# Mutating a minibinder against the N-acetyltransferase GCN5

The binder covers a surface of *Paeniclostridium sordellii* N-acetyltransferase GCN5 made of a helix, neighbouring strands and nearby loops. All structures and binding effects described here are computed, and none is measured.

Target sequence: MESLFSCFDKFNAGNYIIRHINENDYEDIYSIYGDAEVMKYDIGNLLKSLDEAKNSIETIHRGILNKWFIRWAIIDKYTYEFIGTIAFHHFEFDKHKVQIGYNLKKSYWRRGIMSDVLKLTIDYLQSNSLLETIEASIDDENVASVKLVEKLGFKLSNRENNKLIFTKKLI

Starting binder, 66 residues: SERLRALLDRAENEPLTPPQIVDVMTEIEEAKEEVEESGGDPELVEEAERVIKRIMDDHLSHLFGR

Folding the sequences together gives this model.
């Protein structure tokens, strides 16, 4: 799992490119995390300005440097648009386990994009990181995300307050 | 080891603003590495790791998505 924090070139996930977030992405970060509909289940964490988005990118870089968490950009391979992010957090290195998070810009919802991206990204992780378990913590009212992870083979394993914990074993 | 204990106590007992969160986590990580390199108390290192996780849960969850 620690290899996920190493330098890598971008990688392909079907019609999408997965790459590191850089300082020039701050407007796209704000368009996602400053959108109340995208952040419906995390509204207390809504970004309020472009400056907060710039600070968020610095925090992401420091997280990767210290092996605390990762956030990668999802790029449309053909339009070169920044369309969303995928994150890995709450690493349990001794258990080869990680939690995932993800978001798309609202205009890209309901097109099967996140399903395709997650499937191919998980395949990449299986091949390159010795990852054994992936978890997702999903608000119990977030039906779209629940259906998405169920389609990807995650199974409900626990419930904590208003969060459903879904688990997928990779080996 | 005294520095790490003090940082952990402050992190648990003082409110942190968004700019302070990553700086405090960084200081804890640096102090933890000093303890590891000097052959210090492994239980203190494990506590530092737990505190960093808790700070992330409490203050940085917006960076994780869903």
């Amino acid at each position: 799992m620690e290899s996920l924090f190493s330098c890598f070139d971008k990688f392909n996930a079907g019609n999408y490119i997965i790459r590191h977030i850089n300082e020039n992405d701050y407007e796209d970060i704000y368009s996602i995390y400053g959108d109340a509909e995208v952040m419906k289940y995390d509204i207390g964490n809504l970004l309020k300005s472009l400056d907060e988005a710039k600070n968020s990118i610095e925090t992401i870089h420091r997280g990767i440097l210290n092996k605390w968490f990762i956030r990668w950009a999802i790029i449309d391979k053909y339009t070169y648009e920044f369309i969303g992010t995928i994150a890995f957090h709450h690493f349990e290195f001794d258990k080869h386990k990680v939690q995932i998070g993800y978001n798309l810009k609202k205009s890209y919802w309901r097109r099967g994009i996140m399903s395709d991206v997650l499937k191919l990204t998980i395949d990449y992780l299986q091949s390159n990181s010795l990852l054994e378990t992936i978890e997702a913590s999903i608000d119990d009212e977030n039906v779209a995300s629940v259906k998405l992870v169920e389609k990807l083979g995650f199974k409900l394993s626990n419930r904590e307050n208003n969060k459903l914990i879904f688990t997928k074993k990779l080996i | 080891s005294e520095r790490l204990r003090a940082l952990l106590d402050r992190a648990e007992n003082e409110p942190l603003t968004p700019p302070q969160i990553v700086d405090v986590m960084t200081e804890i990580e640096e102090a933890k590495e000093e303890v590891e390199e000097s052959g210090g108390d492994p239980e203190l290192v494990e506590e530092a790791e737990r505190v960093i996780k808790r700070i992330m849960d409490d203050h940085l969850s917006h960076l994780f998505g869903r």

The binder meets the target through its second helix, third helix and tail. Each round mutates the current lead, the best design so far, and is judged against it.

## Round 1: M56Y

Q: If we make M56Y, do we lose affinity?

A: No, we are predicted to gain a great deal, and this variant becomes the current lead. In the binder's third helix, M56 rests against target W68. Tyrosine keeps that contact, extends to target F69 and H90, and hydrogen-bonds to the backbone of W68 and H90. A ring with a polar tip seems well suited to aromatic neighbours with accessible backbone. Elsewhere, binder P18 and P19 gain contacts, while T26 and S61 lose hydrogen bonds.

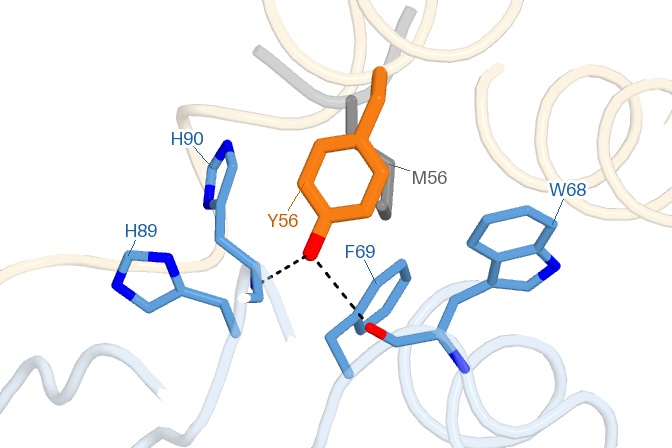
M56Y beside target W68, F69, H89 and H90, with the old side chain gray, the new one orange and target residues blue. Each close-up shows one of several predicted models, with close polar atoms joined by dashes; only those that persist from model to model count as bonds in the text.

## Round 2: P19W

Q: What does P19W do to the strength of the complex?

A: It weakens the modelled complex, so the current lead stands. Binder P19, early in the second helix, lies against target E58 and R62. Tryptophan finds no lasting partner, and binder P18, D23 and L63 also lose contacts. The large ring probably fits poorly against the target helix.

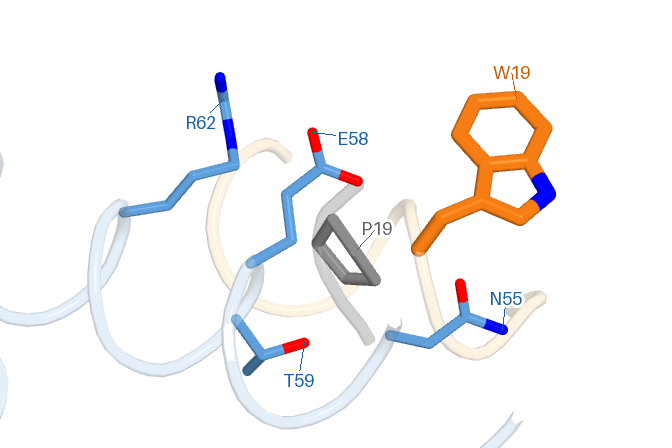
P19W near target N55, E58, T59 and R62.

## Round 3: P18Q and F64Y

Q: Can the P18Q and F64Y variant out-bind the current lead?

A: No, it is predicted to fall far short and is dropped. Binder P18, in the second helix, touches target T59, while binder F64, in the third, sits among target F69, H89 and H90. Both mutations add polarity to nonpolar contacts, but the variant cannot be placed reliably, and either could be responsible.

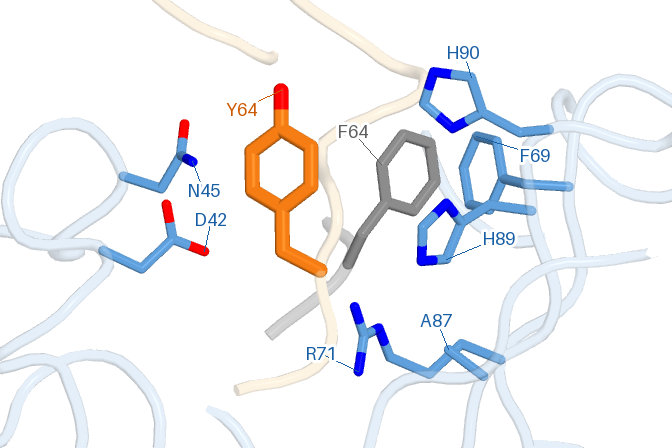
F64Y with target residues including F69, R71, H89 and H90.

## Round 4: P19T and M25Q

Q: Tell me plainly whether P19T with M25Q helps or harms binding.

A: The pair harms predicted binding badly and is discarded. In the second helix, binder P19 meets target E58 and R62, and binder M25 leans on target W68. No dependable arrangement emerges for the variant. Glutamine may be a poor partner for the tryptophan ring, though its effect is not isolated.

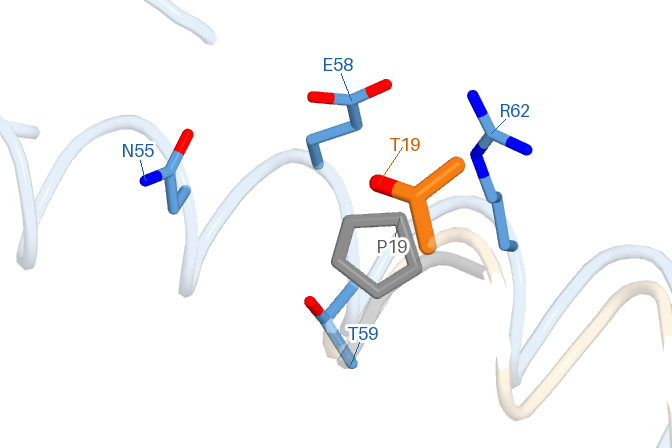
P19T, laid onto the earlier design's pose, near target N55, E58, T59 and R62.

## Round 5: D57E

Q: Would D57E leave the binder binding any differently from the current lead?

A: Yes, it is expected to bind far more weakly, so aspartate stays. Binder D57, in the third helix, hydrogen-bonds to target H90. Glutamate has the same charge and one more carbon, yet leaves the binder's placement uncertain. The hydrogen bond may depend on the shorter reach.

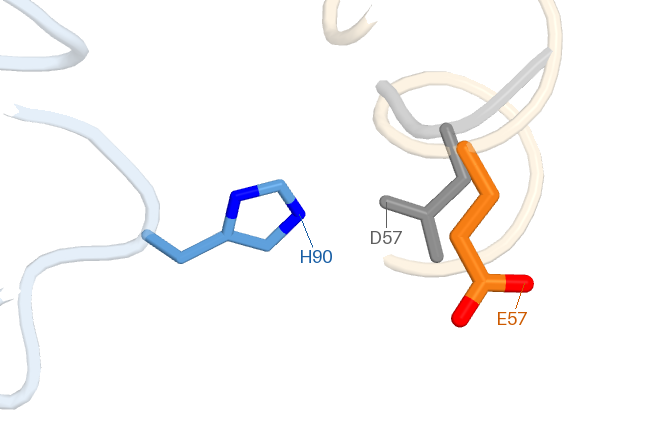
D57E, laid onto the earlier design's pose, beside target H90.

## Round 6: F64T

Q: Estimate whether F64T improves, impairs or maintains binding.

A: It likely impairs predicted binding severely, and we keep the current lead. Binder F64 nestles against target F69, H89 and H90, whereas the threonine variant has no trustworthy docked position. A small, polar side chain presumably cannot replace a broad ring among these aromatics.

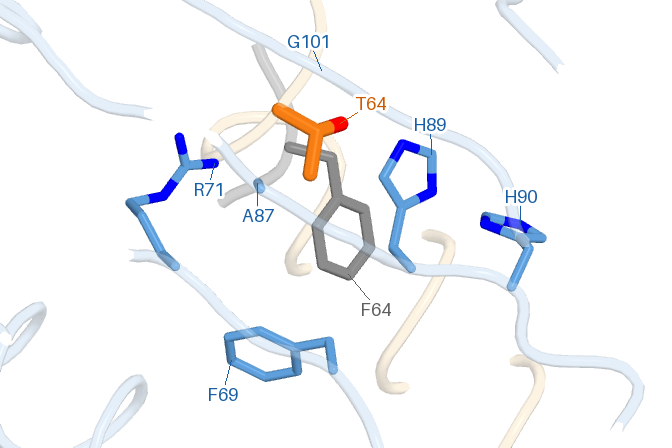
F64T with target residues including F69, H89 and H90.

## Round 7: L63P

Q: If we make L63P, do we lose affinity?

A: Yes, predicted affinity falls steeply, and leucine stays. Binder L63, late in the third helix, touches target S56, T59 and F69, and its backbone hydrogen-bonds to target R71. With proline, the binding geometry is unresolved. Proline lacks both leucine's reach and a backbone NH, so it probably removes contacts and distorts the helix.

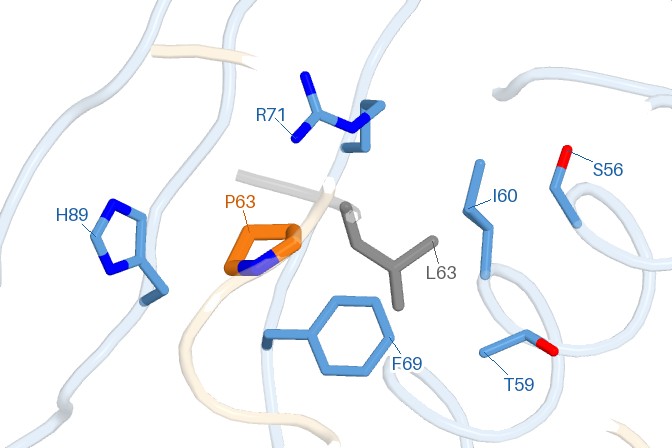
L63P with target residues including S56, T59, F69 and R71.

## Round 8: E29L and H62F

Q: What do E29L and H62F do to the strength of the complex?

A: They strengthen it in the prediction, and both enter the current lead. Binder position 29, in the second helix, touches target W68 before and after, and position 62, in the third, likewise stays against target N45. Binder L63 gains a contact with target R71. More hydrophobic side chains may bury more favorably here, but neither mutation can take the credit alone.

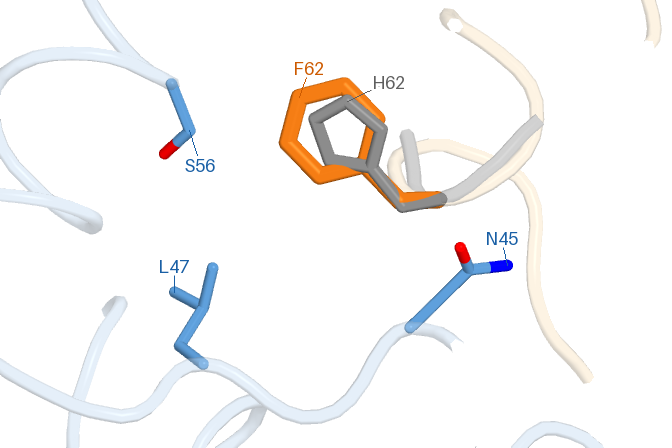
H62F near target N45, L47 and S56.

## Round 9: S61N

Q: Can the S61N variant out-bind the current lead?

A: No, its computed binding is far weaker, so it is set aside. Binder S61, in the third helix, only grazes target loop residues D42 and N45. Asparagine just brushes N45, and binder L63 loses its contact with target R71. These small changes do not explain so large a loss.

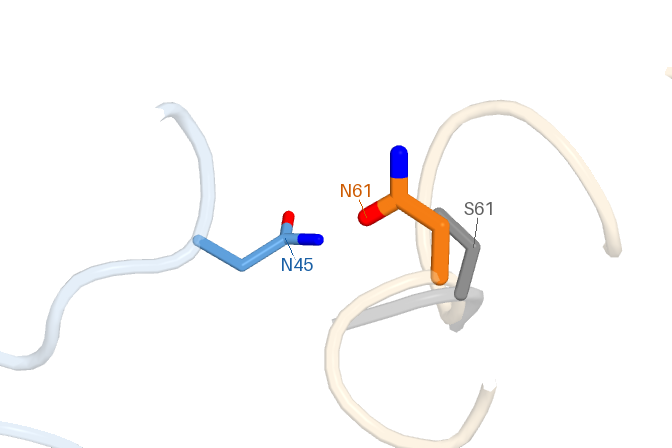
S61N beside target N45.

## Round 10: Y56V

Q: Tell me plainly whether Y56V helps or harms binding.

A: It does great harm to predicted binding, and tyrosine stays. Valine retains contact with target W68 but gives up F69, H90 and both hydrogen bonds to the target backbone. The binder shifts: its K53 and D57 find new contacts, while P18 and P19 lose theirs. As with methionine, a hydrophobic side chain alone appears insufficient.

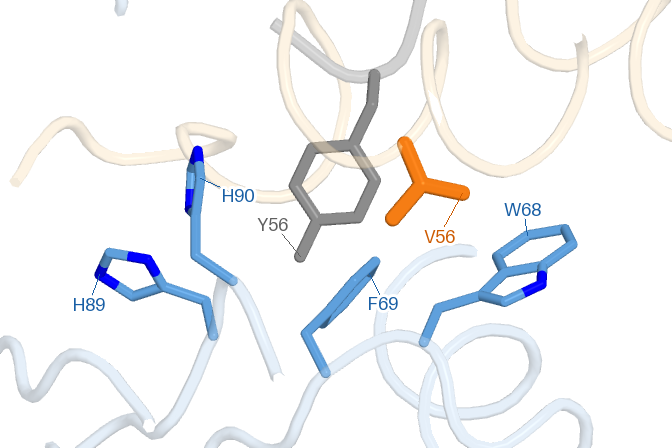
Y56V beside target W68, F69, H89 and H90.

## Round 11: V22A and F64M

Q: Would V22A with F64M leave the binder binding any differently?

A: Yes, much more weakly by prediction, so neither is kept. Binder V22, in the second helix, touches target R62 and F69, and binder F64 rests on target H89. The variant cannot be positioned with confidence. Shrinking one side chain and removing the other's ring may both cost contact area, in unknown shares.

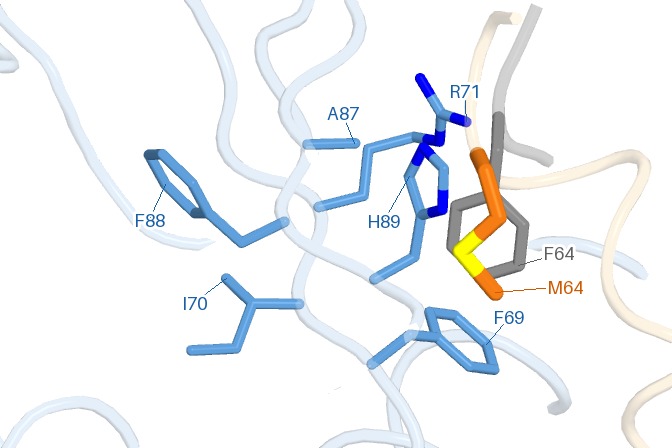
F64M with target residues including F69, R71 and H89.

## Round 12: L63Y and F64D

Q: Estimate whether L63Y with F64D improves, impairs or maintains binding.

A: The pair likely causes a large drop in modelled binding and is not adopted. Binder L63 touches target F69 and R71, and binder F64 touches target H89. Neither replacement holds a stable contact, the binder moves, and its R66 leaves target Y102. Extra bulk and a new charge could each disturb this patch.

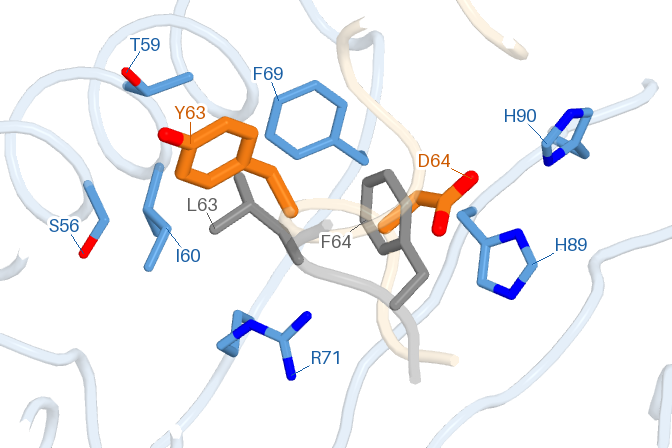
L63Y and F64D with target residues including F69, R71, H89 and H90.

## Round 13: R66Q

Q: If we make R66Q, do we lose affinity?

A: No, we gain predicted affinity, and R66Q joins the current lead. At the binder's tail end, R66 lies against target Y102. Glutamine keeps that contact, adds target I138 and hydrogen-bonds to the backbone of target I100 and S137, while its own backbone bonds to target N142. A shorter, neutral amide, able to donate and accept hydrogen bonds, seems to suit these strands.

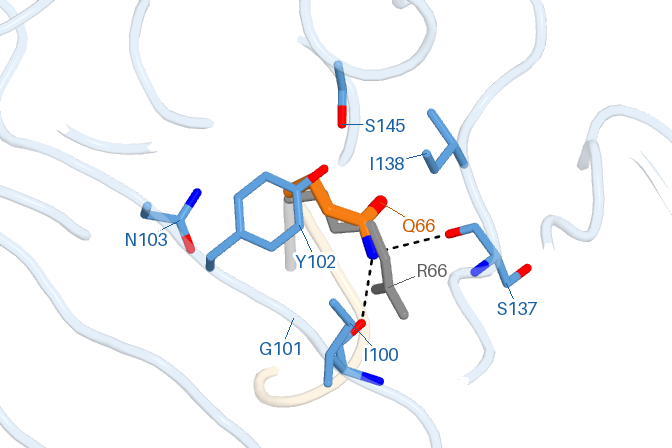
R66Q with target residues including I100, Y102, S137 and I138.

## Round 14: I52E

Q: What does I52E do to the strength of the complex?

A: It greatly weakens the computed complex, so isoleucine remains. Binder I52, in the third helix, presses against target W68, while glutamate makes no persistent contact. Binder P18, P19 and V22 lose contacts too, although L63 gains a backbone hydrogen bond to target R71. A charge probably disrupts the hydrophobic cover over W68.

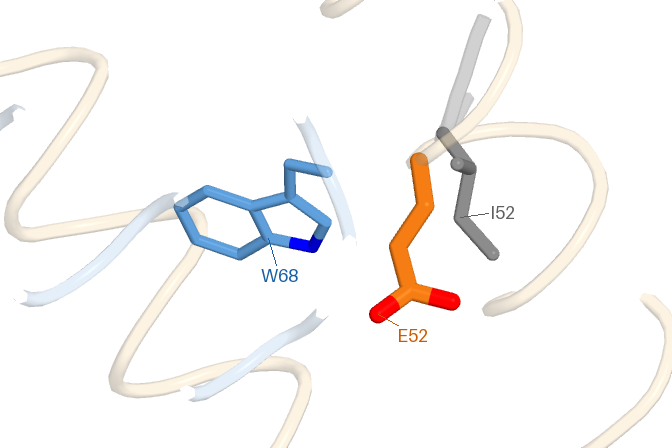
I52E beside target W68.

## Round 15: L63Y

Q: Can the L63Y variant out-bind the current lead?

A: No, it is predicted to trail by a wide margin, and leucine is retained. Binder L63 touches target F69, R71 and H89. Tyrosine keeps F69, reaches target S56, T59 and I60, and hydrogen-bonds to T59 and, through its backbone, R71. However, binder F62 is rearranged, L60 leaves target F69, and S61 loses a backbone bond to target N45. The larger ring seems to win contacts at its neighbours' expense.

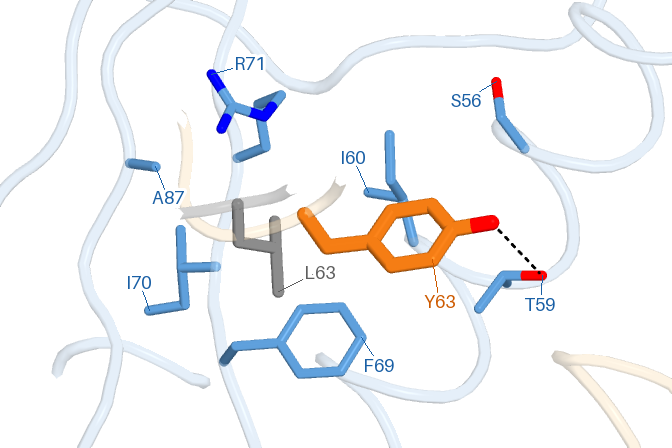
L63Y with target residues including S56, T59, I60, F69 and R71.

## Round 16: E46A

Q: Tell me plainly whether E46A helps or harms binding.

A: Neither, really: predicted binding is about the same, and the current lead stands. Binder position 46 lies in the third helix, away from the interface. Neither side chain holds a target contact, which probably explains why the charge is dispensable.

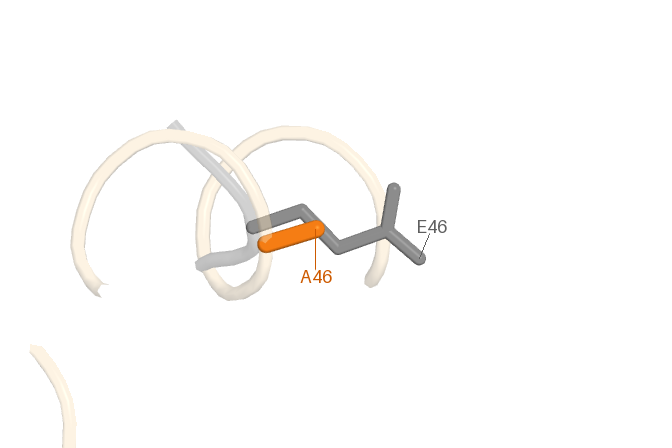
E46A, with no target residue close enough to be drawn.

## Round 17: P19S

Q: Would P19S leave the binder binding any differently from the current lead?

A: No, it is expected to bind essentially as well, and proline is kept. Binder P19 touches target E58, whereas serine hydrogen-bonds to target T59 through both side chain and backbone. The exchange appears even, suggesting that this position accepts a small residue more readily than tryptophan.

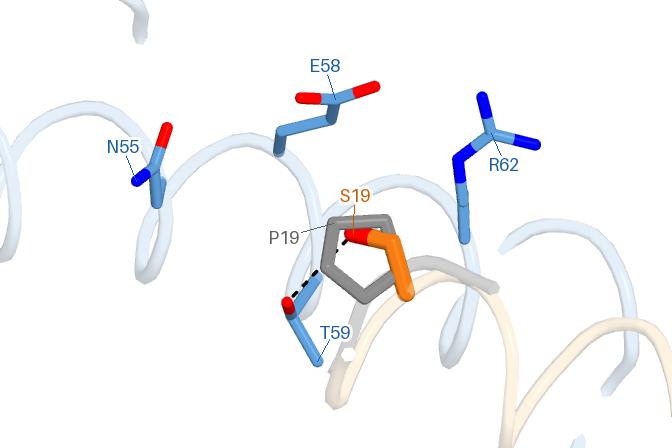
P19S near target N55, E58, T59 and R62.

## Round 18: T26H and L60Y

Q: Estimate whether T26H with L60Y improves, impairs or maintains binding.

A: The pair likely impairs predicted binding heavily and is left out. Binder T26, in the second helix, touches target N66 and hydrogen-bonds to target W68. Binder L60, in the third, lies against target F69. The variant yields no reliable complex. Either larger ring might crowd the interface, but their effects cannot be separated.

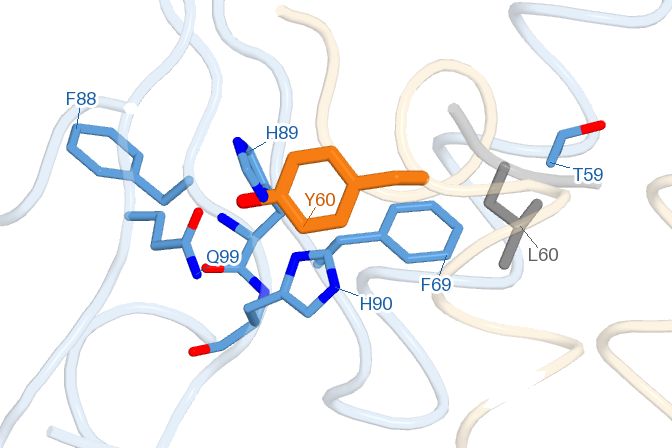
L60Y, laid onto the earlier design's pose, with target residues including F69, H89 and H90.

## The final design

The best design carries M56Y, E29L, H62F and R66Q. It is predicted to bind far better than the start, with a confidently modelled interface.

Final sequence: SERLRALLDRAENEPLTPPQIVDVMTEILEAKEEVEESGGDPELVEEAERVIKRIYDDHLSFLFGQ

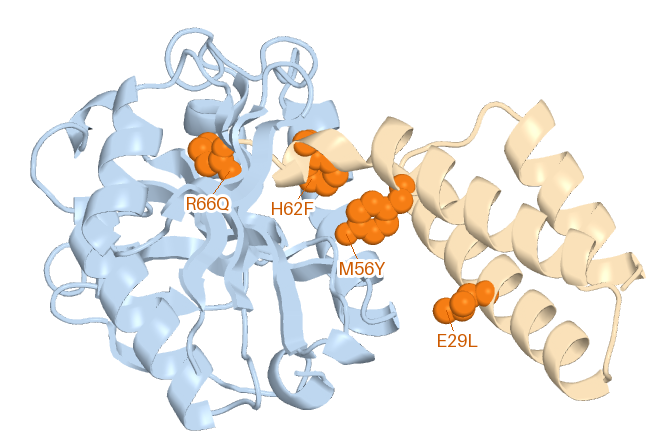
The whole final complex, with the target pale blue, the binder pale orange and side chains that differ from the start as orange spheres.

## What this target wants from a binder

The predictions favor hydrophobic cover over target W68 and F69, supplied by binder V22, M25, L29, I52, L60 and L63. Tyrosine is preferred at binder position 56, where it combines aromatic contact with hydrogen bonds to the target backbone. They also favor phenylalanine at binder position 64, against target H89 and H90, and at 62, although F62 and L29 are supported only as a pair.

Among the binder's polar residues, the predictions favor aspartate at 57 for target H90, serine at 61 beside target N45, and glutamine at 66 for the backbone of target I100 and S137. Position 19 accepts proline or serine, and position 46 tolerates alanine.

In the binder, they argue against a negative charge at 52, valine at 56, threonine at 64, proline or tyrosine at 63, tryptophan at 19, and even modest lengthening at 57 or 61.